# Designing a nanobody against an F420-dependent NADP oxidoreductase

Our target is the coenzyme F420-dependent NADP oxidoreductase from Actinomycetes.

Target sequence: MVVDATNPINETYSDLAITGTSGAEAVQQAVGAVPVVKAFNTVFASRYAAPTENGQPLQLLLAGDDADARARVAELATSLGFAPLDAGGLRLARSLEEIAFLNITLNATKGWAWQSAFQLVGPTA

Starting nanobody: QVQLVESGGGSVQAGGSLRLSCAASGSTSSLFTMGWFRQAPGKEREGVAALRAYDGATYYADSVKGRFTVSLDNAKNTVYLQMNSLKPEDTALYYCAATKGMVGVRDFFKNAEYWGQGTQVTVSA

The two are predicted to dock like this:
């Protein structure tokens, strides 16, 4: 399987590099039958050593069309200390790429220190 | 205002190693890209290595790839350049540089905003 953790942003950082689809869907088309999971792109590098906030694990959003591949990535995310949040099909990779782009843009324009993370606040169970 | 102070330069024999440090101070929270340039006597200043803050992605000039490693300690606001297998051709004044502008790595090497004073590296045959 392929895990796509990238954020495909254009050269001027004004938009995503691909509109109407996603970088992860393009990777899936390129690799054919190999399952692609979009994951790890929404969390800044600075948070991986201690992925918690106020005693709660940071959520790690993931998407892919192969359910077994998503489950394996969720296990990996849990083992690293994240709370995996399975968004479902790879169609949602566009949303994961946009969430990351928003977080990057907010840090760059607001002068923040690359520590912020989006968290879906419940009820979610 | 961002201030960059390099250290760790010196003289070493060919095949040796040095680690350069660049401490950033002031309004450093939104630095987008940090990196290293060098200028050998009689030559134009050239980009050596760059690191993107939000995901830790790196870029290296071909002449140093596989020998040099750039890294960032977010807690200390310090960027490092580990230089291994040094050659006489690496002799130069090494500058730390940074930008808050959201630009790609090539544009960073053309558009860096903040500069250190430089630290000398001399590699003898």

Every structure and binding effect we discuss is computed rather than measured.

## CDR3 and the target's E11 and Y13

We begin with D107→S in the nanobody's CDR3, numbering sequentially along each chain, and predicted affinity is higher. Aspartate and serine both only graze the target's E11, so the likely benefit is removing a negative charge near another. Elsewhere, the binder's Y54 gains a hydrogen bond and packing with target Y13, and its M102 reaches target T105. This design becomes the parent, the best so far, on which we build.

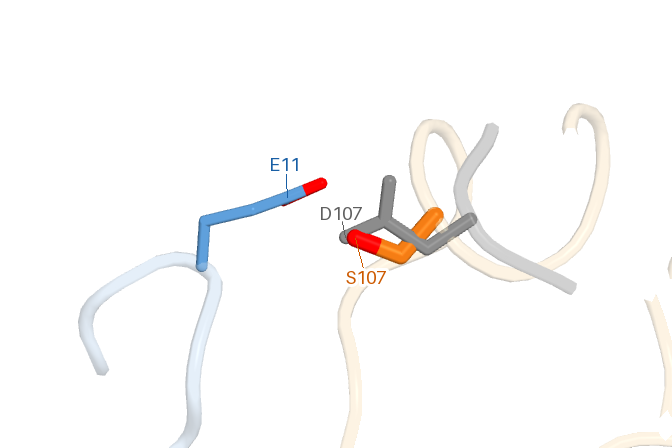
D107→S beside target E11, with the old side chain in gray, the new one in orange and the target in blue. Each close-up shows one of several predicted models, with close polar atoms joined by dashes; the text goes by what most predictions agree on, which may be fewer bonds.

In the same loop, M102→N ranks far worse. Methionine lies against the target's Y13, T105 and A108, whereas with asparagine the complex cannot be modelled reliably. A short, polar amide is probably a poor substitute for a long, flexible, nonpolar side chain on this surface. We keep methionine.

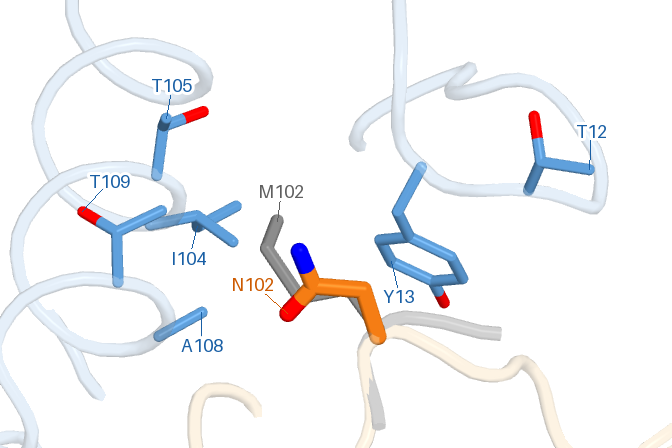
M102→N among target residues including Y13, T105 and A108.

## CDR1 and the loop around target G111

Over in CDR1, S30→P is predicted to bind worse. Serine rests against target G111, and proline extends that contact to W112, A113 and W114. But the binder's S29 loses its hydrogen bond to the target's G111 backbone and its contact with A113, while binder M102 leaves target T105. The rigid ring may gain its contacts at the expense of other residues.

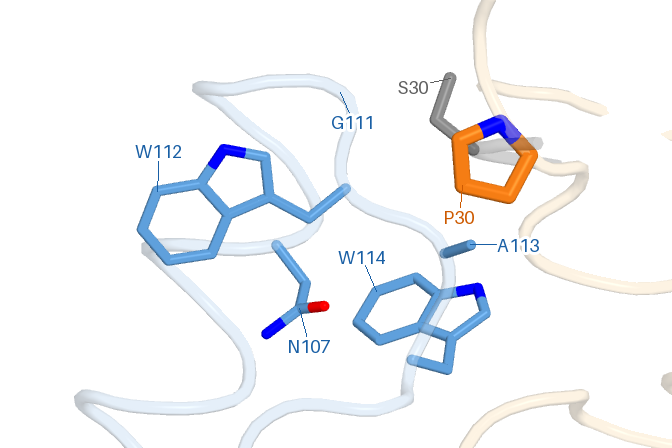
S30→P with target N107 and the loop from G111 to W114.

With S30→G, the predicted effect is also negative. Glycine trades the contact with target G111 for a hydrogen bond between its backbone and that of target W112, and binder S29 loses the same interactions as before. Stiffening and loosening this position both seem to unsettle its neighbour, so serine stays.

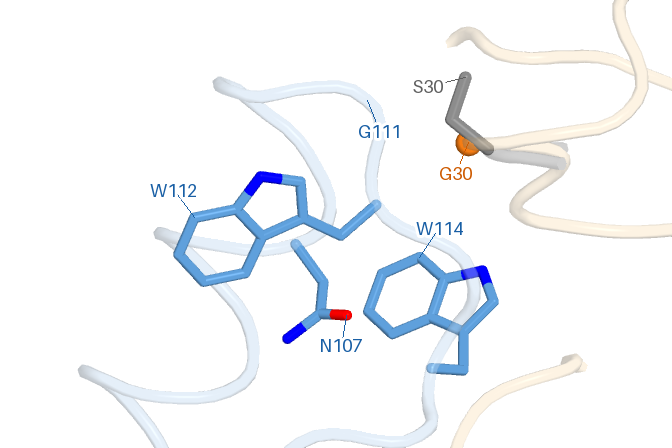
S30→G with target N107, G111, W112 and W114.

## CDR2 and the target's aromatic residues

Now take A53→I, which is predicted to stabilize the complex. Both side chains sit against target W114, and no new partner appears. A plausible reading is that the larger hydrophobic group covers the tryptophan ring more fully. The parent now carries D107→S/A53→I.

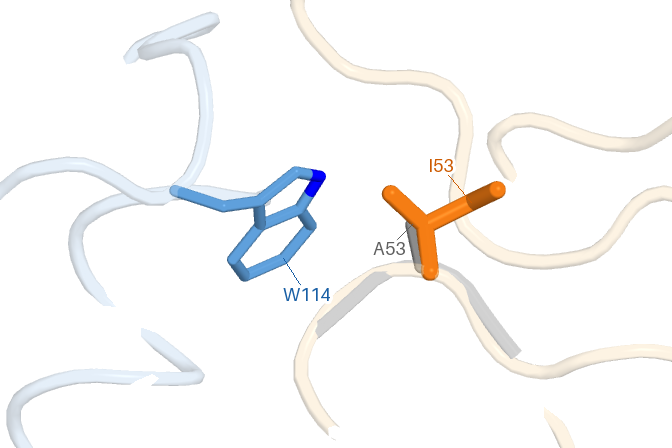
A53→I next to target W114.

Next door, Y54→R gives a far lower predicted affinity. Consider how much this tyrosine does: it nestles among the target's Y13, F44, I104 and W114, hydrogen-bonds to Y13, and pairs its backbone with that of target A45. With arginine, no dependable binding arrangement emerges. A charged group presumably fits badly in such nonpolar surroundings, and we drop the mutation.

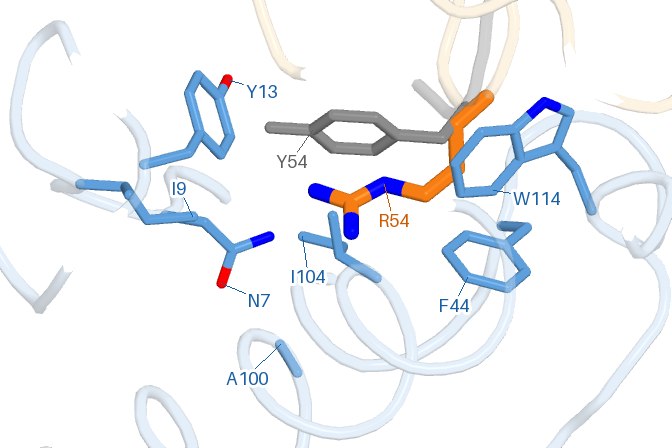
Y54→R laid onto the parent's pose, with target residues including Y13, F44, I104 and W114.

## Around target E11 and A45

Back in CDR3, R106→N ranks about the same as the parent. Either residue hydrogen-bonds to target E11 through its own backbone, which would explain why the side chain makes so little difference. The parent keeps arginine.

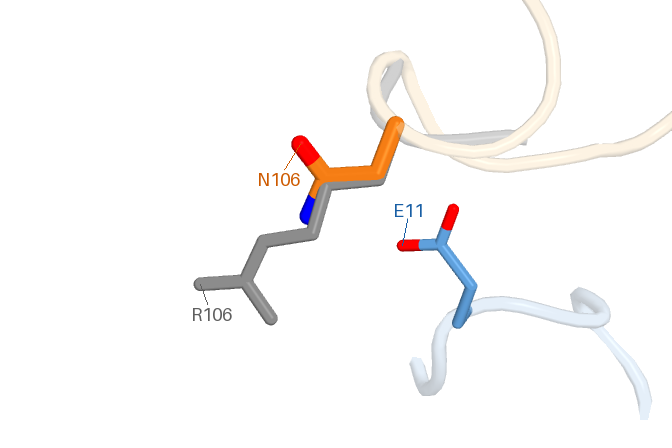
R106→N beside target E11.

What if we undo the first mutation with S107→D? Predicted affinity is lower. In the current parent, serine hydrogen-bonds to target E11 through both backbone and side chain, while aspartate holds no steady contact with the target. Binder R106 also loses its bond to E11, and binder M102 its contact with target T105. This fits repulsion between the two acids, and we retain serine.

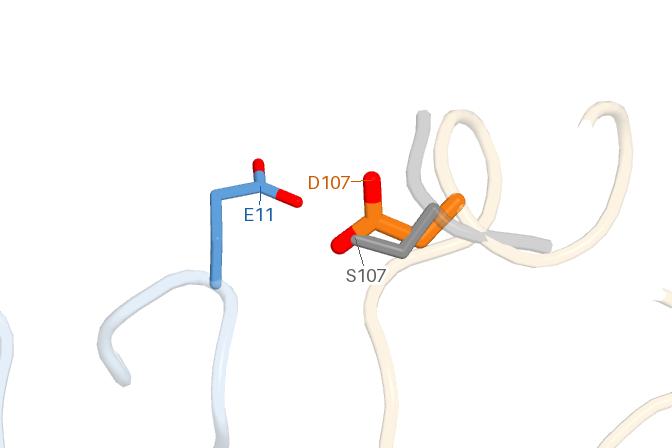
S107→D beside target E11.

In CDR2, G56→S leaves predicted affinity essentially unchanged. Like glycine, serine only brushes target A45, and a lost contact between binder S29 and target A113 carries no evident cost. We do not take it forward.

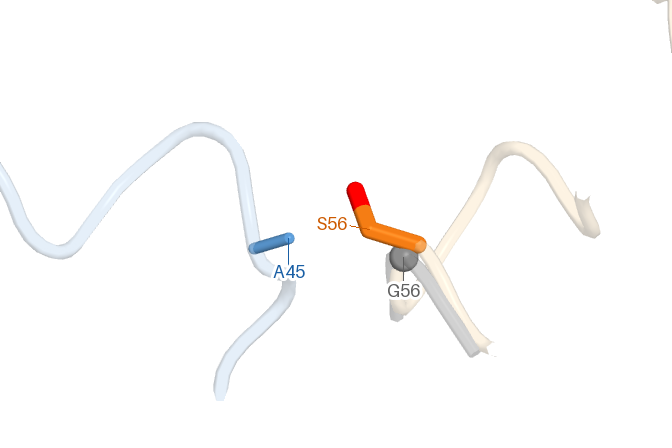
G56→S near target A45.

For R106→A in CDR3, the predicted effect is neutral. The backbone hydrogen bond to target E11 survives with just a methyl group as the side chain, again suggesting that neither arginine's length nor its charge is needed. The parent stands.

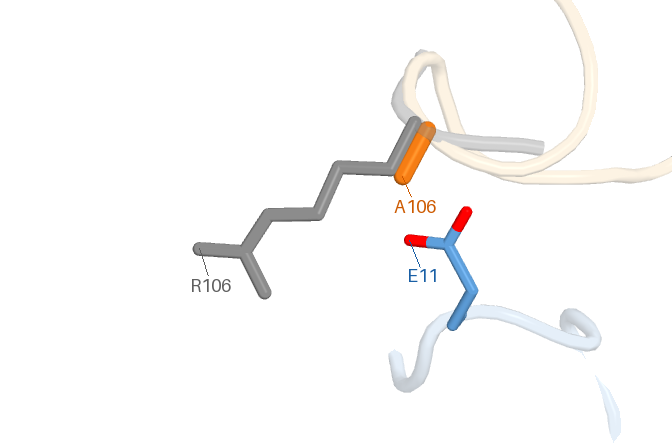
R106→A beside target E11.

The CDR2 mutation D55→N is predicted to destabilize the complex. Both residues make only glancing contact with target A45, but the binder's neighbouring Y54 stops packing against target Y13. Aspartate may help position that tyrosine, so we keep it. Notice that removing a negative charge does not help everywhere.

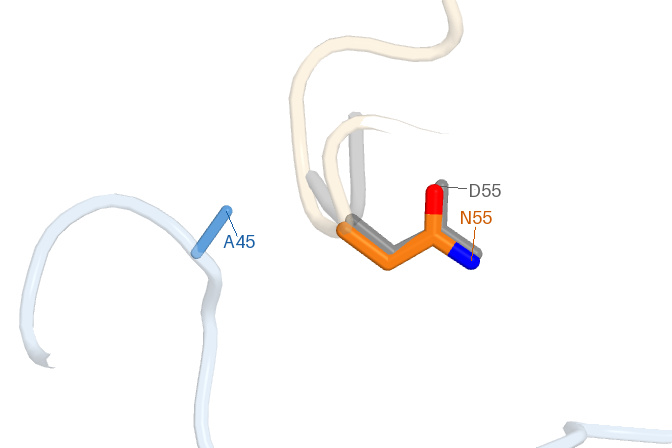
D55→N near target A45.

A design with S107→V in CDR3 ranks level with the parent and is not adopted. Valine gives up serine's hydrogen bonds to target E11 and hardly meets it at all. Since valine matches serine while aspartate falls behind, the absence of negative charge probably matters more than those bonds.

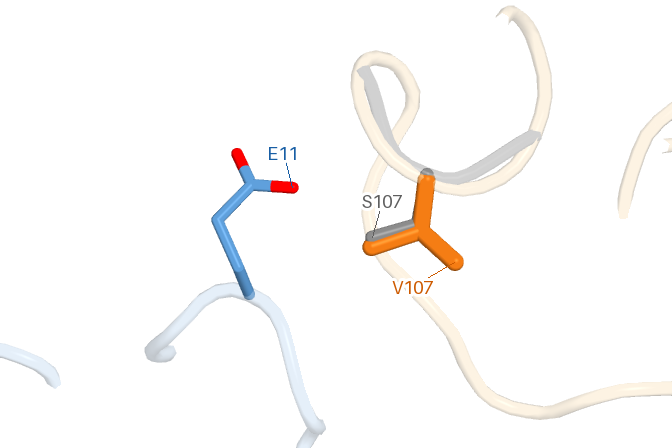
S107→V beside target E11.

## Across CDR1 and CDR2

Returning to CDR1, we find that S30→F ranks worse. For all its bulk, phenylalanine just leans on target G111, as serine does. Binder S107 loses a hydrogen bond to target E11, but we have just seen that bond appear dispensable, so the contacts do not really explain this result. Serine remains.

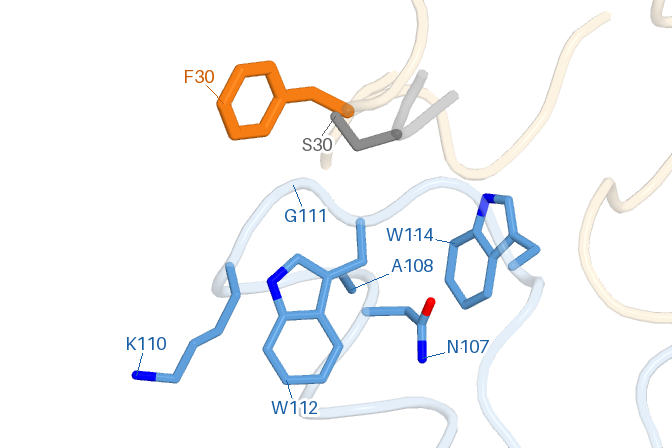
S30→F with target residues including K110, G111, W112 and W114.

In CDR2, Y54→L is predicted to bind far worse. Tyrosine fits among target Y13, F44, I104 and W114, but the leucine design cannot be placed on the target with confidence. Hydrophobicity alone therefore seems insufficient. Together with the arginine result, this suggests a need for tyrosine's ring, its hydroxyl or both, and we leave it in place.

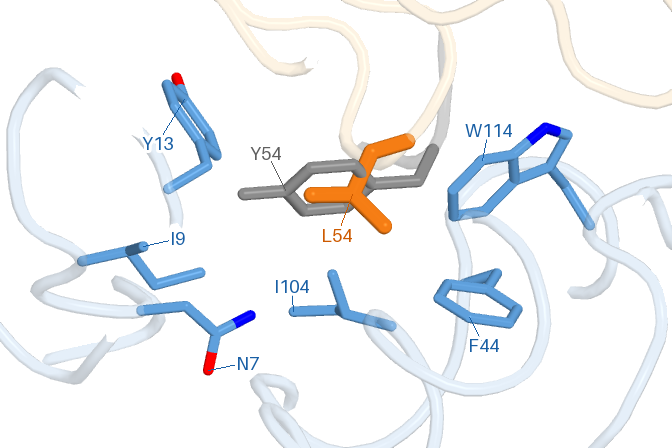
Y54→L among target residues including Y13, F44, I104 and W114.

Further along that loop, G56→Y ranks better. Where glycine scarcely reaches target A45, tyrosine settles against it. Serine made no difference here, so the gain plausibly comes from a side chain large enough to cover that nonpolar spot. This mutation joins the parent.

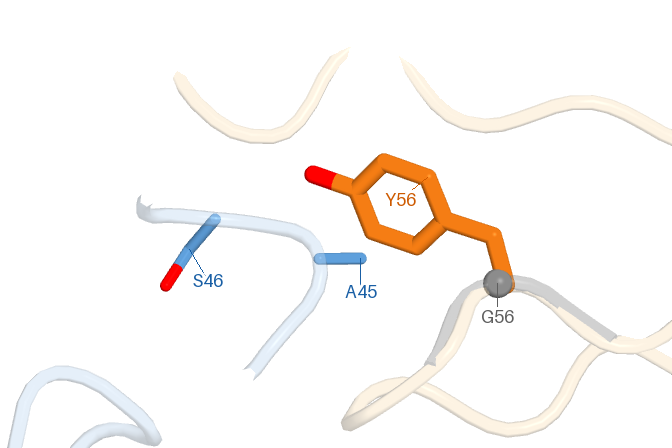
G56→Y near target A45 and S46.

With S30→N in CDR1, predicted affinity holds steady, and the parent is unchanged. Asparagine keeps serine's contact with target G111. Set beside proline, glycine and phenylalanine, it suggests that this position suits a modest polar side chain.

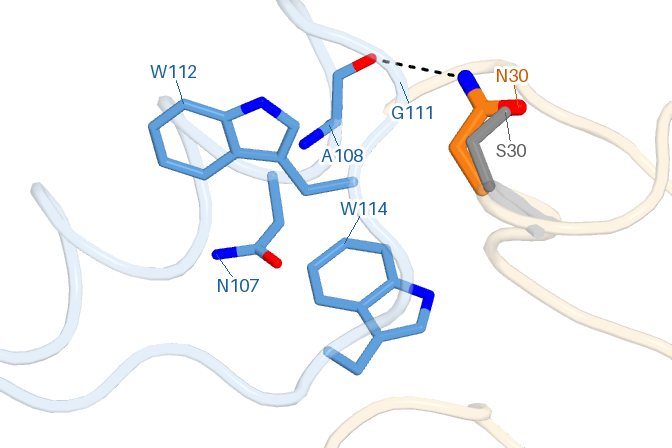
S30→N with target residues including N107, G111, W112 and W114.

## The whole interface

The best design overall carries A53→I/G56→Y/D107→S. It ranks far better than the starting nanobody, and its interface is predicted with confidence.

Final nanobody: QVQLVESGGGSVQAGGSLRLSCAASGSTSSLFTMGWFRQAPGKEREGVAALRIYDYATYYADSVKGRFTVSLDNAKNTVYLQMNSLKPEDTALYYCAATKGMVGVRSFFKNAEYWGQGTQVTVSA

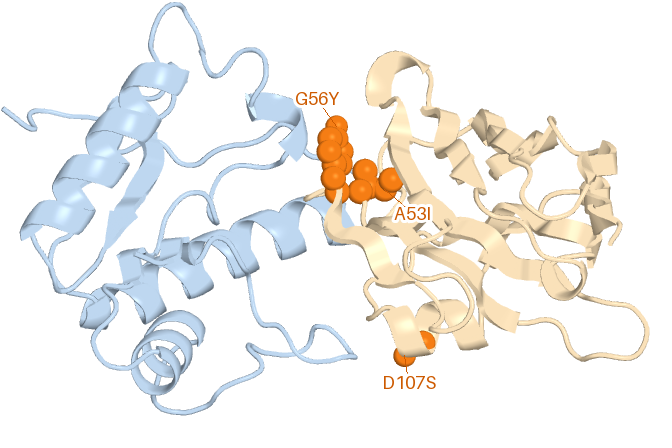
The final complex, with the target in pale blue, the binder in pale orange and the side chains of A53→I/G56→Y/D107→S as orange spheres.

So what does this target want from a binder? Above all, the predictions favor tyrosine at binder position 54, among the target's Y13, F44, I104 and W114, and methionine at 102, against its Y13, T105 and A108. Around that core they favor larger side chains with nonpolar surface: isoleucine at 53 on target W114 and tyrosine at 56 on target A45. Binder D55 appears to play a supporting role.

In CDR1, the predictions prefer a small polar residue at 30, beside the hydrogen bond from S29 to target G111. Near target E11, they favor an uncharged residue at binder position 107. Position 106 tolerates asparagine or alanine, although its arginine forms a salt bridge with E11 in the final model. The binder's S29, L31, F32, R52 and G104 also contact the target, but their preferences are untested.

The predictions argue most strongly against arginine or leucine at binder position 54 and asparagine at 102. They also disfavor aspartate at 107, asparagine at 55, and proline, glycine or phenylalanine at 30.